# Designing a minibinder against a Eubacteriales acyl-CoA thioesterase

The surface covered on this acyl-CoA thioesterase from Eubacteriales comprises an exposed strand, a neighbouring helix and nearby loops. A 69-residue minibinder meets it with its first helix, third strand and loops. All structures and binding effects here are computed predictions rather than experimental measurements.

Target: MGGYRTMNSKKAADSHTVMSEIVLLSSTNGSGRLFGGQIMSWMDIAGAICAKRHCGCEVVTVSVDHLSFIKPAMPNDVVVLTADLESVGNTSMKIRITAEIEPLGAGGTNERMLTSEAYFTYVAIGPDGRKHTVPRLEK

Starting binder: SVEDRLEAFARAAVFLVFRDDPDDYEVVVVPLSEDEYFVEAVGPTSTFRAEVDPDAVGGDDAGRPYRRR

Co-folded model of the target and the binder:
Amino acid sequence: MGGYRTMNSKKAADSHTVMSEIVLLSSTNGSGRLFGGQIMSWMDIAGAICAKRHCGCEVVTVSVDHLSFIKPAMPNDVVVLTADLESVGNTSMKIRITAEIEPLGAGGTNERMLTSEAYFTYVAIGPDGRKHTVPRLEK
Amino acid sequence: SVEDRLEAFARAAVFLVFRDDPDDYEVVVVPLSEDEYFVEAVGPTSTFRAEVDPDAVGGDDAGRPYRRR
């Protein structure tokens, strides 16, 4: 090694991911609520981006745990998805994902309202199609 | 029924998140209380688990394409 120890590690902040979506009428059911599958897909995308930022390779989702739904989202709501790396294994990344409704209106005193939260676990997949080791997580 | 909606929700998660065939998953829906249900889908490579108020999950009705499996 040269003047540095060669350490494959990254901070959680390096992979922090924020994704914003607008609820389209086509994404709602007859009651005017966002389909649960749509929000799950958005959460998975935000988490996959976070996981890819950490590991630098393809990922697959292997589990969803501690999923809660607190509020349904409505047409024209802005939903903000936030993904943060919580912990890593040898080839796996556990990512906390939140979805929040951002109330954008006149007057501007806008507190985001949590609508869903879950932990998604991703596994890094190398070019050979096999599990790939991931960088260690530092504080 | 509530159980049918929650099963459809779990199957949607398998299709959309795991990119896998929901028919290969064992789906279990268990009432825990009036407003809380345990929902689980366990398959060959992936696992989905949730404890949800069915009124908070939103509408995942029969018209969505990902239910065709």
């Amino acid at each position: 090694m040269g003047g540095y120890r060669t350490m494959n590690s990254k901070k959680a902040a390096d992979s922090h991911t924020v994704m914003s979506e607008i609820v389209l009428l086509s994404s709602t059911n007859g009651s005017g609520r966002l389909f649960g599958g749509q929000i799950m897909s958005w959460m998975d995308i935000a988490g996959a981006i976070c996981a890819k930022r950490h590991c630098g390779c393809e990922v697959v989702t292997v589990s969803v745990d501690h999923l809660s739904f607190i509020k349904p989202a409505m047409p024209n709501d802005v939903v903000v998805l936030t993904a943060d790396l919580e912990s890593v294994g040898n080839t796996s990344m556990k990512i906390r994902i939140t979805a929040e409704i951002e109330p954008l209106g006149a007057g501007g005193t806008n507190e985001r309202m949590l609508t869903s939260e879950a932990y998604f676990t991703y596994v890094a997949i190398g070019p050979d199609g096999r599990k790939h080791t991931v960088p260690r997580l530092e504080k | 029924s509530v159980e049918d909606r929650l099963e459809a929700f779990a199957r949607a998660a398998v299709f959309l998140v795991f990119r896998d065939d929901p028919d290969d998953y064992e789906v279990v829906v268990v009432p825990l209380s009036e407003d809380e249900y345990f929902v689980e889908a366990v398959g060959p490579t992936s696992t989905f688990r949730a404890e949800v108020d069915p009124d908070a999950v939103g509408g995942d009705d029969a018209g969505r394409p990902y239910r065709r499996r």

Each variant changes binder residues in the baseline, the best design so far.

## Val52 to Leu, Ala62 to Glu

Problem: Val52, on the third strand, only grazes target Leu67 and Phe69, and loop residue Ala62 has no steady contact. What do Leu and Glu bring?

Solution: A predicted gain, making this the baseline. Leu52 packs against both target residues, while Glu62 stays unengaged. Longer hydrophobic reach probably helps, though neither change is tested alone.

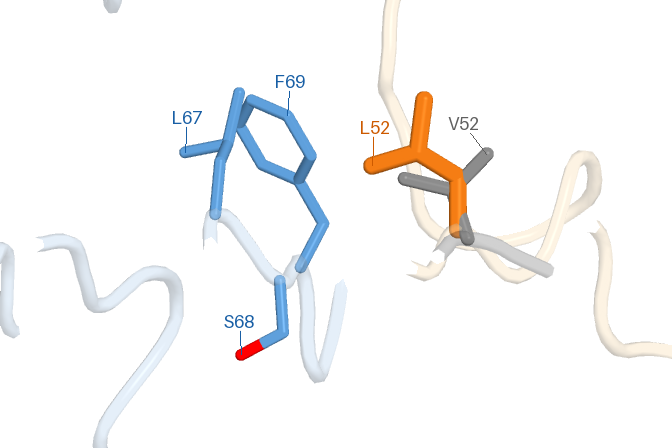
Val52 to Leu beside target Leu67, Ser68 and Phe69, with the old side chain gray, the new one orange and target residues blue. Here and below, any dashes link polar atoms that lie close in one sampled model; the discussion ignores those that don't recur across predictions.

## Phe48 to Leu

Problem: Strand residue Phe48 rests on target Val64 and Leu67. How does Leu compare?

Solution: Predicted binding is about the same, and the baseline stays. Leu48 keeps only Val64, while small contact gains and losses occur elsewhere. The ring appears dispensable.

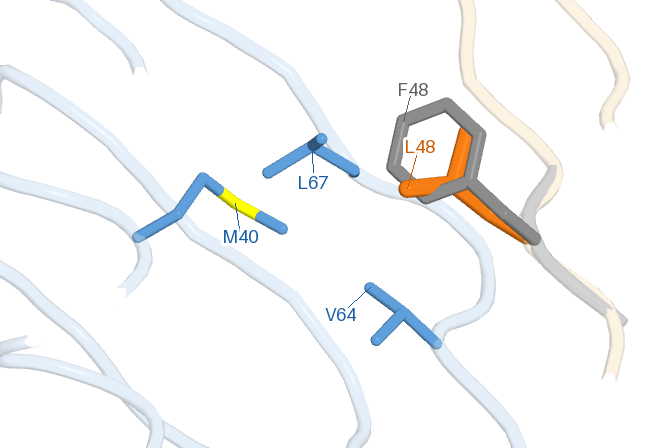
Phe48 to Leu beside target Met40, Val64 and Leu67.

## Ala50 to Phe, Ala56 to Pro

Problem: Strand residue Ala50 touches target Leu67, and loop residue Ala56 touches target Phe69. What happens with Phe and Pro?

Solution: The variant underperforms badly in silico and is dropped. With no reliable pose, crowding by Phe or loop distortion by Pro can only be guessed at.

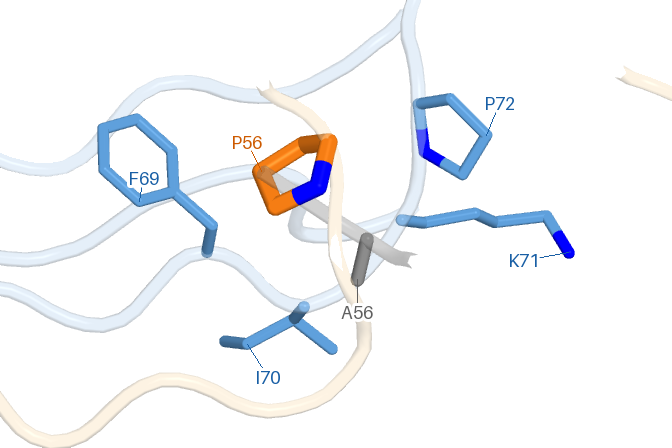
Ala56 to Pro beside target Phe69, Ile70, Lys71 and Pro72.

## Arg49 to Trp

Problem: Arg49 pairs its backbone with the target strand and forms a salt bridge with target Asp65. How does Trp fare?

Solution: It is predicted to bind worse, so Arg stays. Trp49 hydrogen-bonds to Asp65 and lies against it and target His66, but loses the salt bridge and the backbone bond to His66. Positive charge likely suits this spot better.

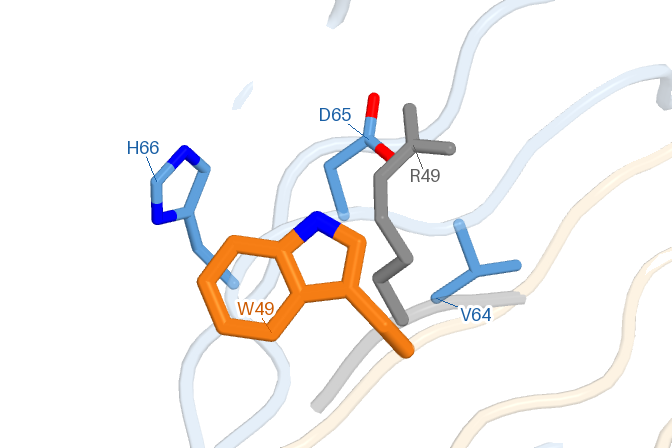
Arg49 to Trp beside target Val64, Asp65 and His66.

## Ala13 to Lys, Asp61 to Asn

Problem: Helix residue Ala13 sits against target Met40, and loop residue Asp61 brushes target Phe35. What follows from Lys and Asn?

Solution: A large predicted loss leaves the baseline in place. No dependable complex emerges, but a long, charged Lys may fit poorly against hydrophobic Met40.

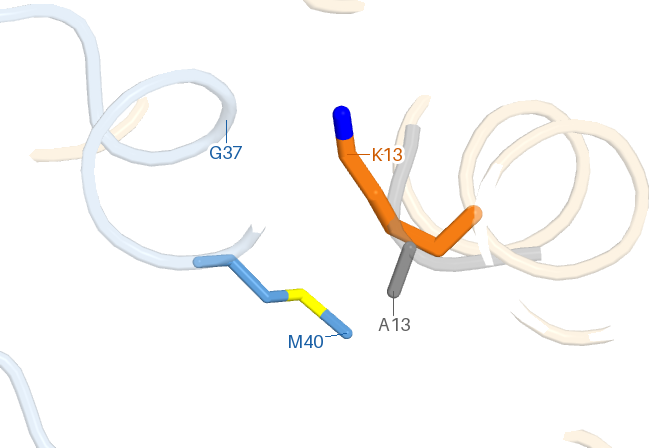
Ala13 to Lys beside target Gly37 and Met40.

## Phe18 to Leu, Leu52 to Lys

Problem: Helix residue Phe18 spans target Thr61 through Val64, while Leu52 covers target Leu67 and Phe69. What do Leu and Lys do?

Solution: Predicted binding falls sharply, and both are discarded. Leu18 reaches only Thr61 and Lys52 only Phe69. Reduced packing and a charge beside hydrophobic residues may outweigh a new salt bridge between binder Arg19 and target Asp44.

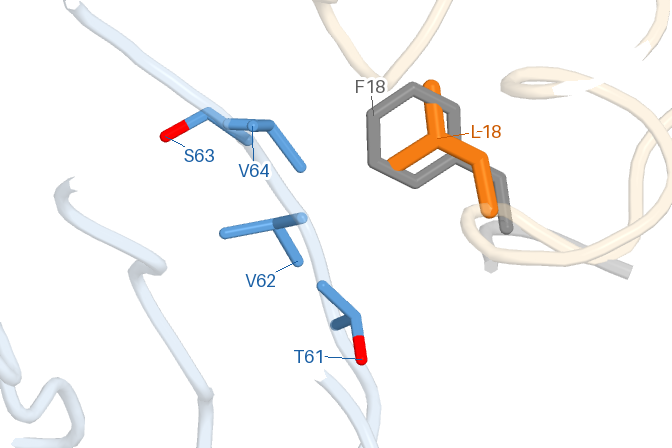
Phe18 to Leu beside target Thr61, Val62, Ser63 and Val64.

## Gly59 to Leu

Problem: Loop residue Gly59 skims target Asn29, Arg33, Leu34 and Phe35. What is the effect of Leu?

Solution: The variant outperforms the baseline in silico and replaces it. The Leu59 backbone hydrogen-bonds to Asn29, and binder Asp60 settles against Phe35. Since the Leu side chain shows no packing of its own, it may work by steadying the loop.

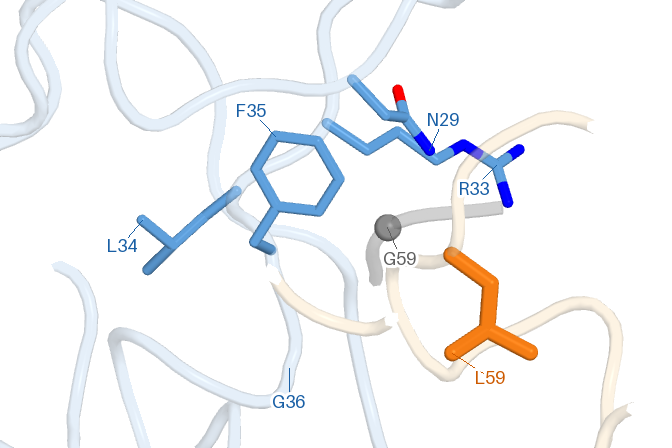
Gly59 to Leu beside target Asn29, Arg33, Leu34, Phe35 and Gly36.

## Phe18 to Tyr, Arg19 to Lys

Problem: Phe18 covers target Thr61 through Val64, and loop residue Arg19 forms a salt bridge with target Asp44. How do these chemically similar replacements fare?

Solution: They bring a large predicted loss and are not kept. The pose is uncertain; Tyr's hydroxyl might lack room, or Lys might pair less well with Asp44.

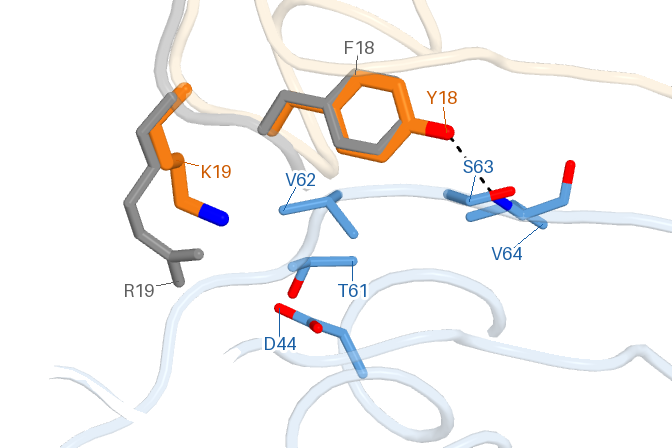
Phe18 to Tyr and Arg19 to Lys beside target Asp44 and Thr61 through Val64.

## Phe48 to Leu, Asp60 to Asn, Gly63 to Ala, Arg67 to Glu

Problem: Phe48 contacts target Met40, Val64 and Leu67. In the binder's loops, Asp60 touches target Phe35, Gly63 has no steady partner, and Arg67 engages target Ser26 and Phe35. What is the combined effect?

Solution: The variant is predicted to bind better and becomes the baseline. Leu48 keeps only Val64, Asn60 grazes Phe35, and Ala63 and Glu67 make no lasting contact. Binder Val17 regains target Met40 and Ala56 reaches target Ile70, but the contacts do not clearly explain the gain. Leu48 alone was neutral earlier.

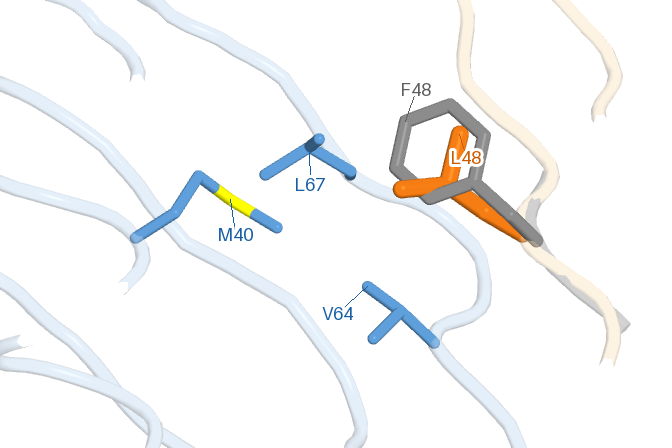
Phe48 to Leu beside target Met40, Val64 and Leu67.

## Val57 to Ser

Problem: Loop residue Val57 leans on target Phe69. What happens with a small polar side chain?

Solution: Predicted binding drops steeply, so Val stays. Ser57 still touches Phe69, but backbone bonds from binder Gly58 to target Gly36 and binder Leu59 to target Asn29 disappear. Val probably holds the loop in place through hydrophobic packing.

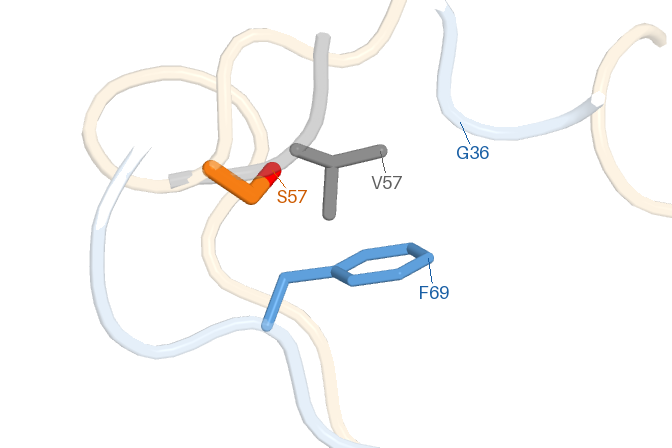
Val57 to Ser beside target Gly36 and Phe69.

## Phe9 to Ala

Problem: Helix residue Phe9 nestles among target Gly36, Met40, Leu67 and Phe69. How does Ala compare?

Solution: It underperforms severely in silico and is set aside. Ala9 makes no steady contact, and binder Val17 loses target Thr61 and Phe120. The ring likely anchors the helix by filling this hydrophobic site.

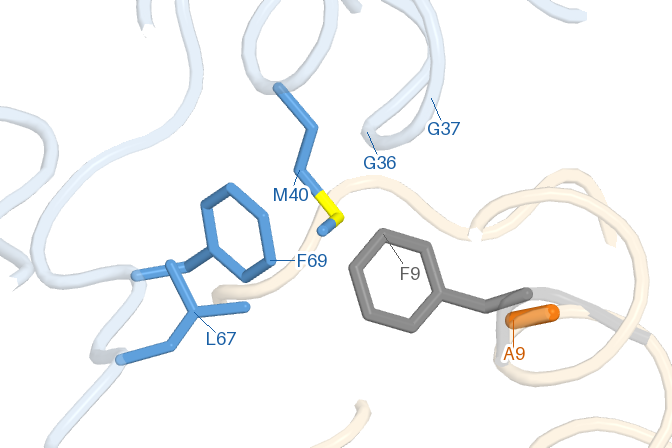
Phe9 to Ala beside target Gly36, Gly37, Met40, Leu67 and Phe69.

## Thr47 to Val, Leu52 to Gln

Problem: Strand residue Thr47 pairs its backbone with target Val62 and Val64, and Leu52 covers target Leu67 and Phe69. What do Val and Gln bring?

Solution: A large predicted loss, so neither carries forward. Val47 preserves the pairing and adds contact with target Ser63, while Gln52 touches only Phe69. Polarity at position 52 is a plausible cause, though losing Thr's hydroxyl could also matter.

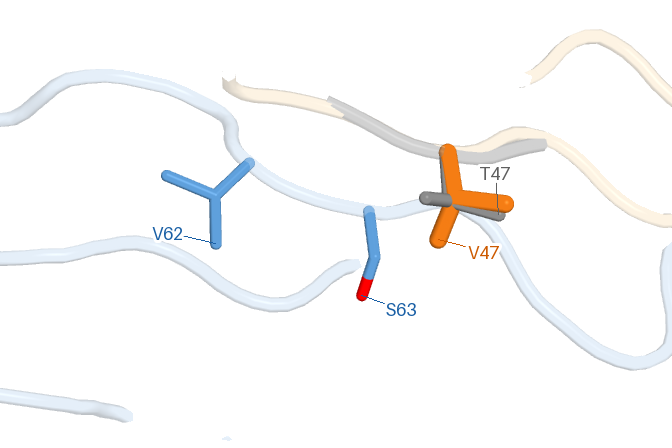
Thr47 to Val beside target Val62 and Ser63.

## Phe18 to Trp, Leu48 to Ala, Leu52 to Phe, Val57 to Lys

Problem: Phe18 contacts target Thr61, Ser63 and Val64; Leu48, target Val64; Leu52, target Leu67 and Phe69; and Val57, target Phe69. What follows from changing them together?

Solution: The variant is predicted to bind far worse and is dropped. No trustworthy pose remains. Larger rings, a cavity and a new charge could each disturb the hydrophobic core of the interface.

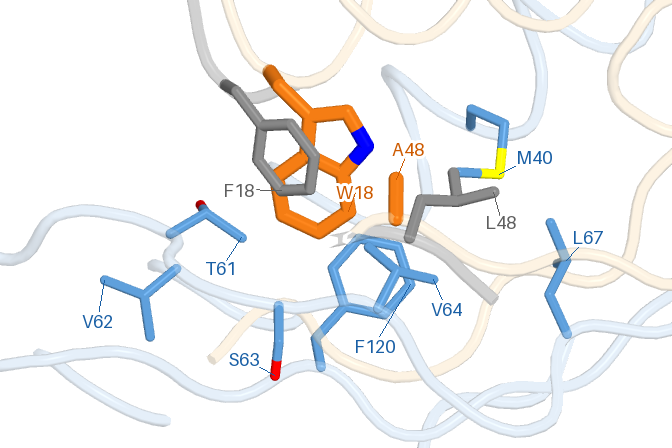
Phe18 to Trp and Leu48 to Ala, laid onto the earlier design's pose, beside target Met40, Thr61 through Val64, Leu67 and Phe120.

## Leu52 to Ile, Asn60 to Asp

Problem: Leu52 lies against target Leu67 and Phe69, and Asn60 brushes target Phe35. How do Ile and a return to Asp fare?

Solution: They yield a predicted gain and enter the baseline. Ile52 keeps only Phe69, Asp60 still grazes Phe35, and binder Gly58 gains a backbone bond to target Leu34. The Lys52 and Gln52 variants show the same shifts at 52 and 58, so these contacts alone explain little. Ile's hydrophobic, strand-favoring character may be the difference.

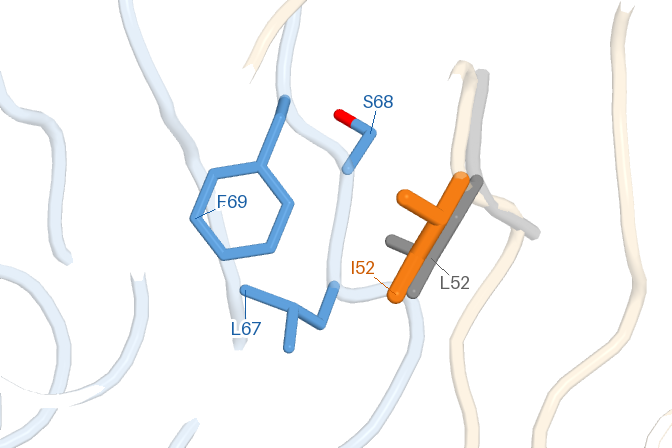
Leu52 to Ile beside target Leu67, Ser68 and Phe69.

## Leu16 to Tyr, Leu48 to Pro

Problem: Helix residue Leu16 rests on target Gly37, and Leu48 on target Val64. What do Tyr and Pro do?

Solution: The predicted loss is large, and the baseline stands. The binder cannot be placed reliably. Pro lacks a backbone NH and may disrupt the pairing strand, while Tyr may crowd the target helix.

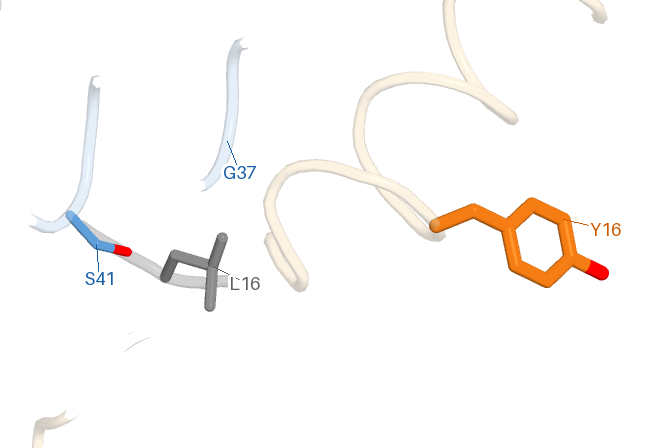
Leu16 to Tyr, laid onto the earlier design's pose, beside target Gly37 and Ser41.

## Glu51 to Asp, Ala56 to Leu, Gly58 to Leu, Glu67 to Asp

Problem: Glu51 makes backbone bonds with target Leu67, as Gly58 does with target Leu34 and Gly36. Ala56 touches target Phe69 and Ile70, and Glu67 has no steady partner. What is the net effect?

Solution: The variant underperforms in silico and is not adopted. Those contacts persist, and Leu58 adds packing on target Thr28, Asn29, Arg33 and Phe35, but binder Leu59 loses its bond to Asn29. Added bulk may strain the loop, though no change is isolated.

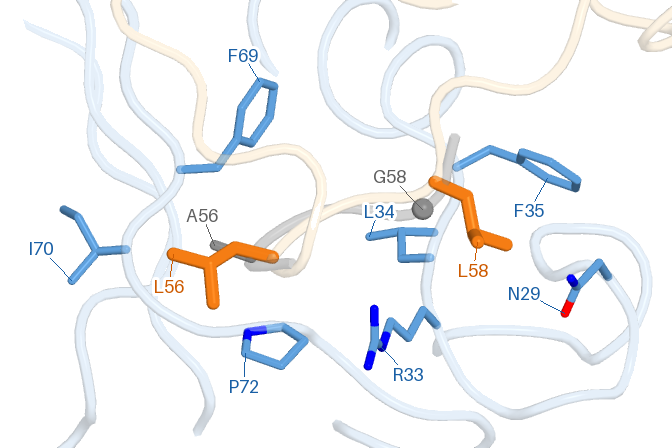
Gly58 to Leu and Ala56 to Leu beside target Asn29, Arg33, Leu34, Phe35, Phe69, Ile70 and Pro72.

## What this target wants

The best design is the variant introducing Ile52 and restoring Asp60. It also carries Leu48, Leu59, Glu62, Ala63 and Glu67, has a confidently modelled interface, and is predicted to bind far better than the start.

Final binder: SVEDRLEAFARAAVFLVFRDDPDDYEVVVVPLSEDEYFVEAVGPTSTLRAEIDPDAVGLDDEARPYERR

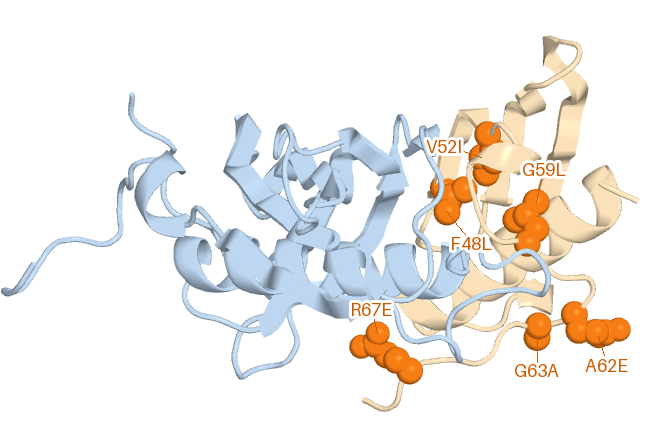
The final complex, with the target pale blue, the binder pale orange and side chains that differ from the start as orange spheres.

The predictions favor backbone pairing of binder Thr47, Arg49 and Glu51 with the target strand, with Arg49's positive charge facing target Asp65. Beside this, they favor hydrophobic packing: binder Phe9 among target Met40, Leu67 and Phe69, Ile52 and Val57 on target Phe69, and Phe or Leu at 48 on target Val64. The best design also retains Leu16 and Val17 against the target helix and Phe18 against the strand. In the binder loop, Leu is favored at 59, next to Gly58, where backbone bonds reach target Asn29, Leu34 and Gly36.

The clearest predicted penalties come from Ala at binder position 9, Ser at 57 and Trp at 49. Combined changes also suggest, less firmly, avoiding replacements for Phe18, polar residues at 52, Pro in the pairing strand, and extra bulk at Ala13, Ala50, Ala56 or Gly58.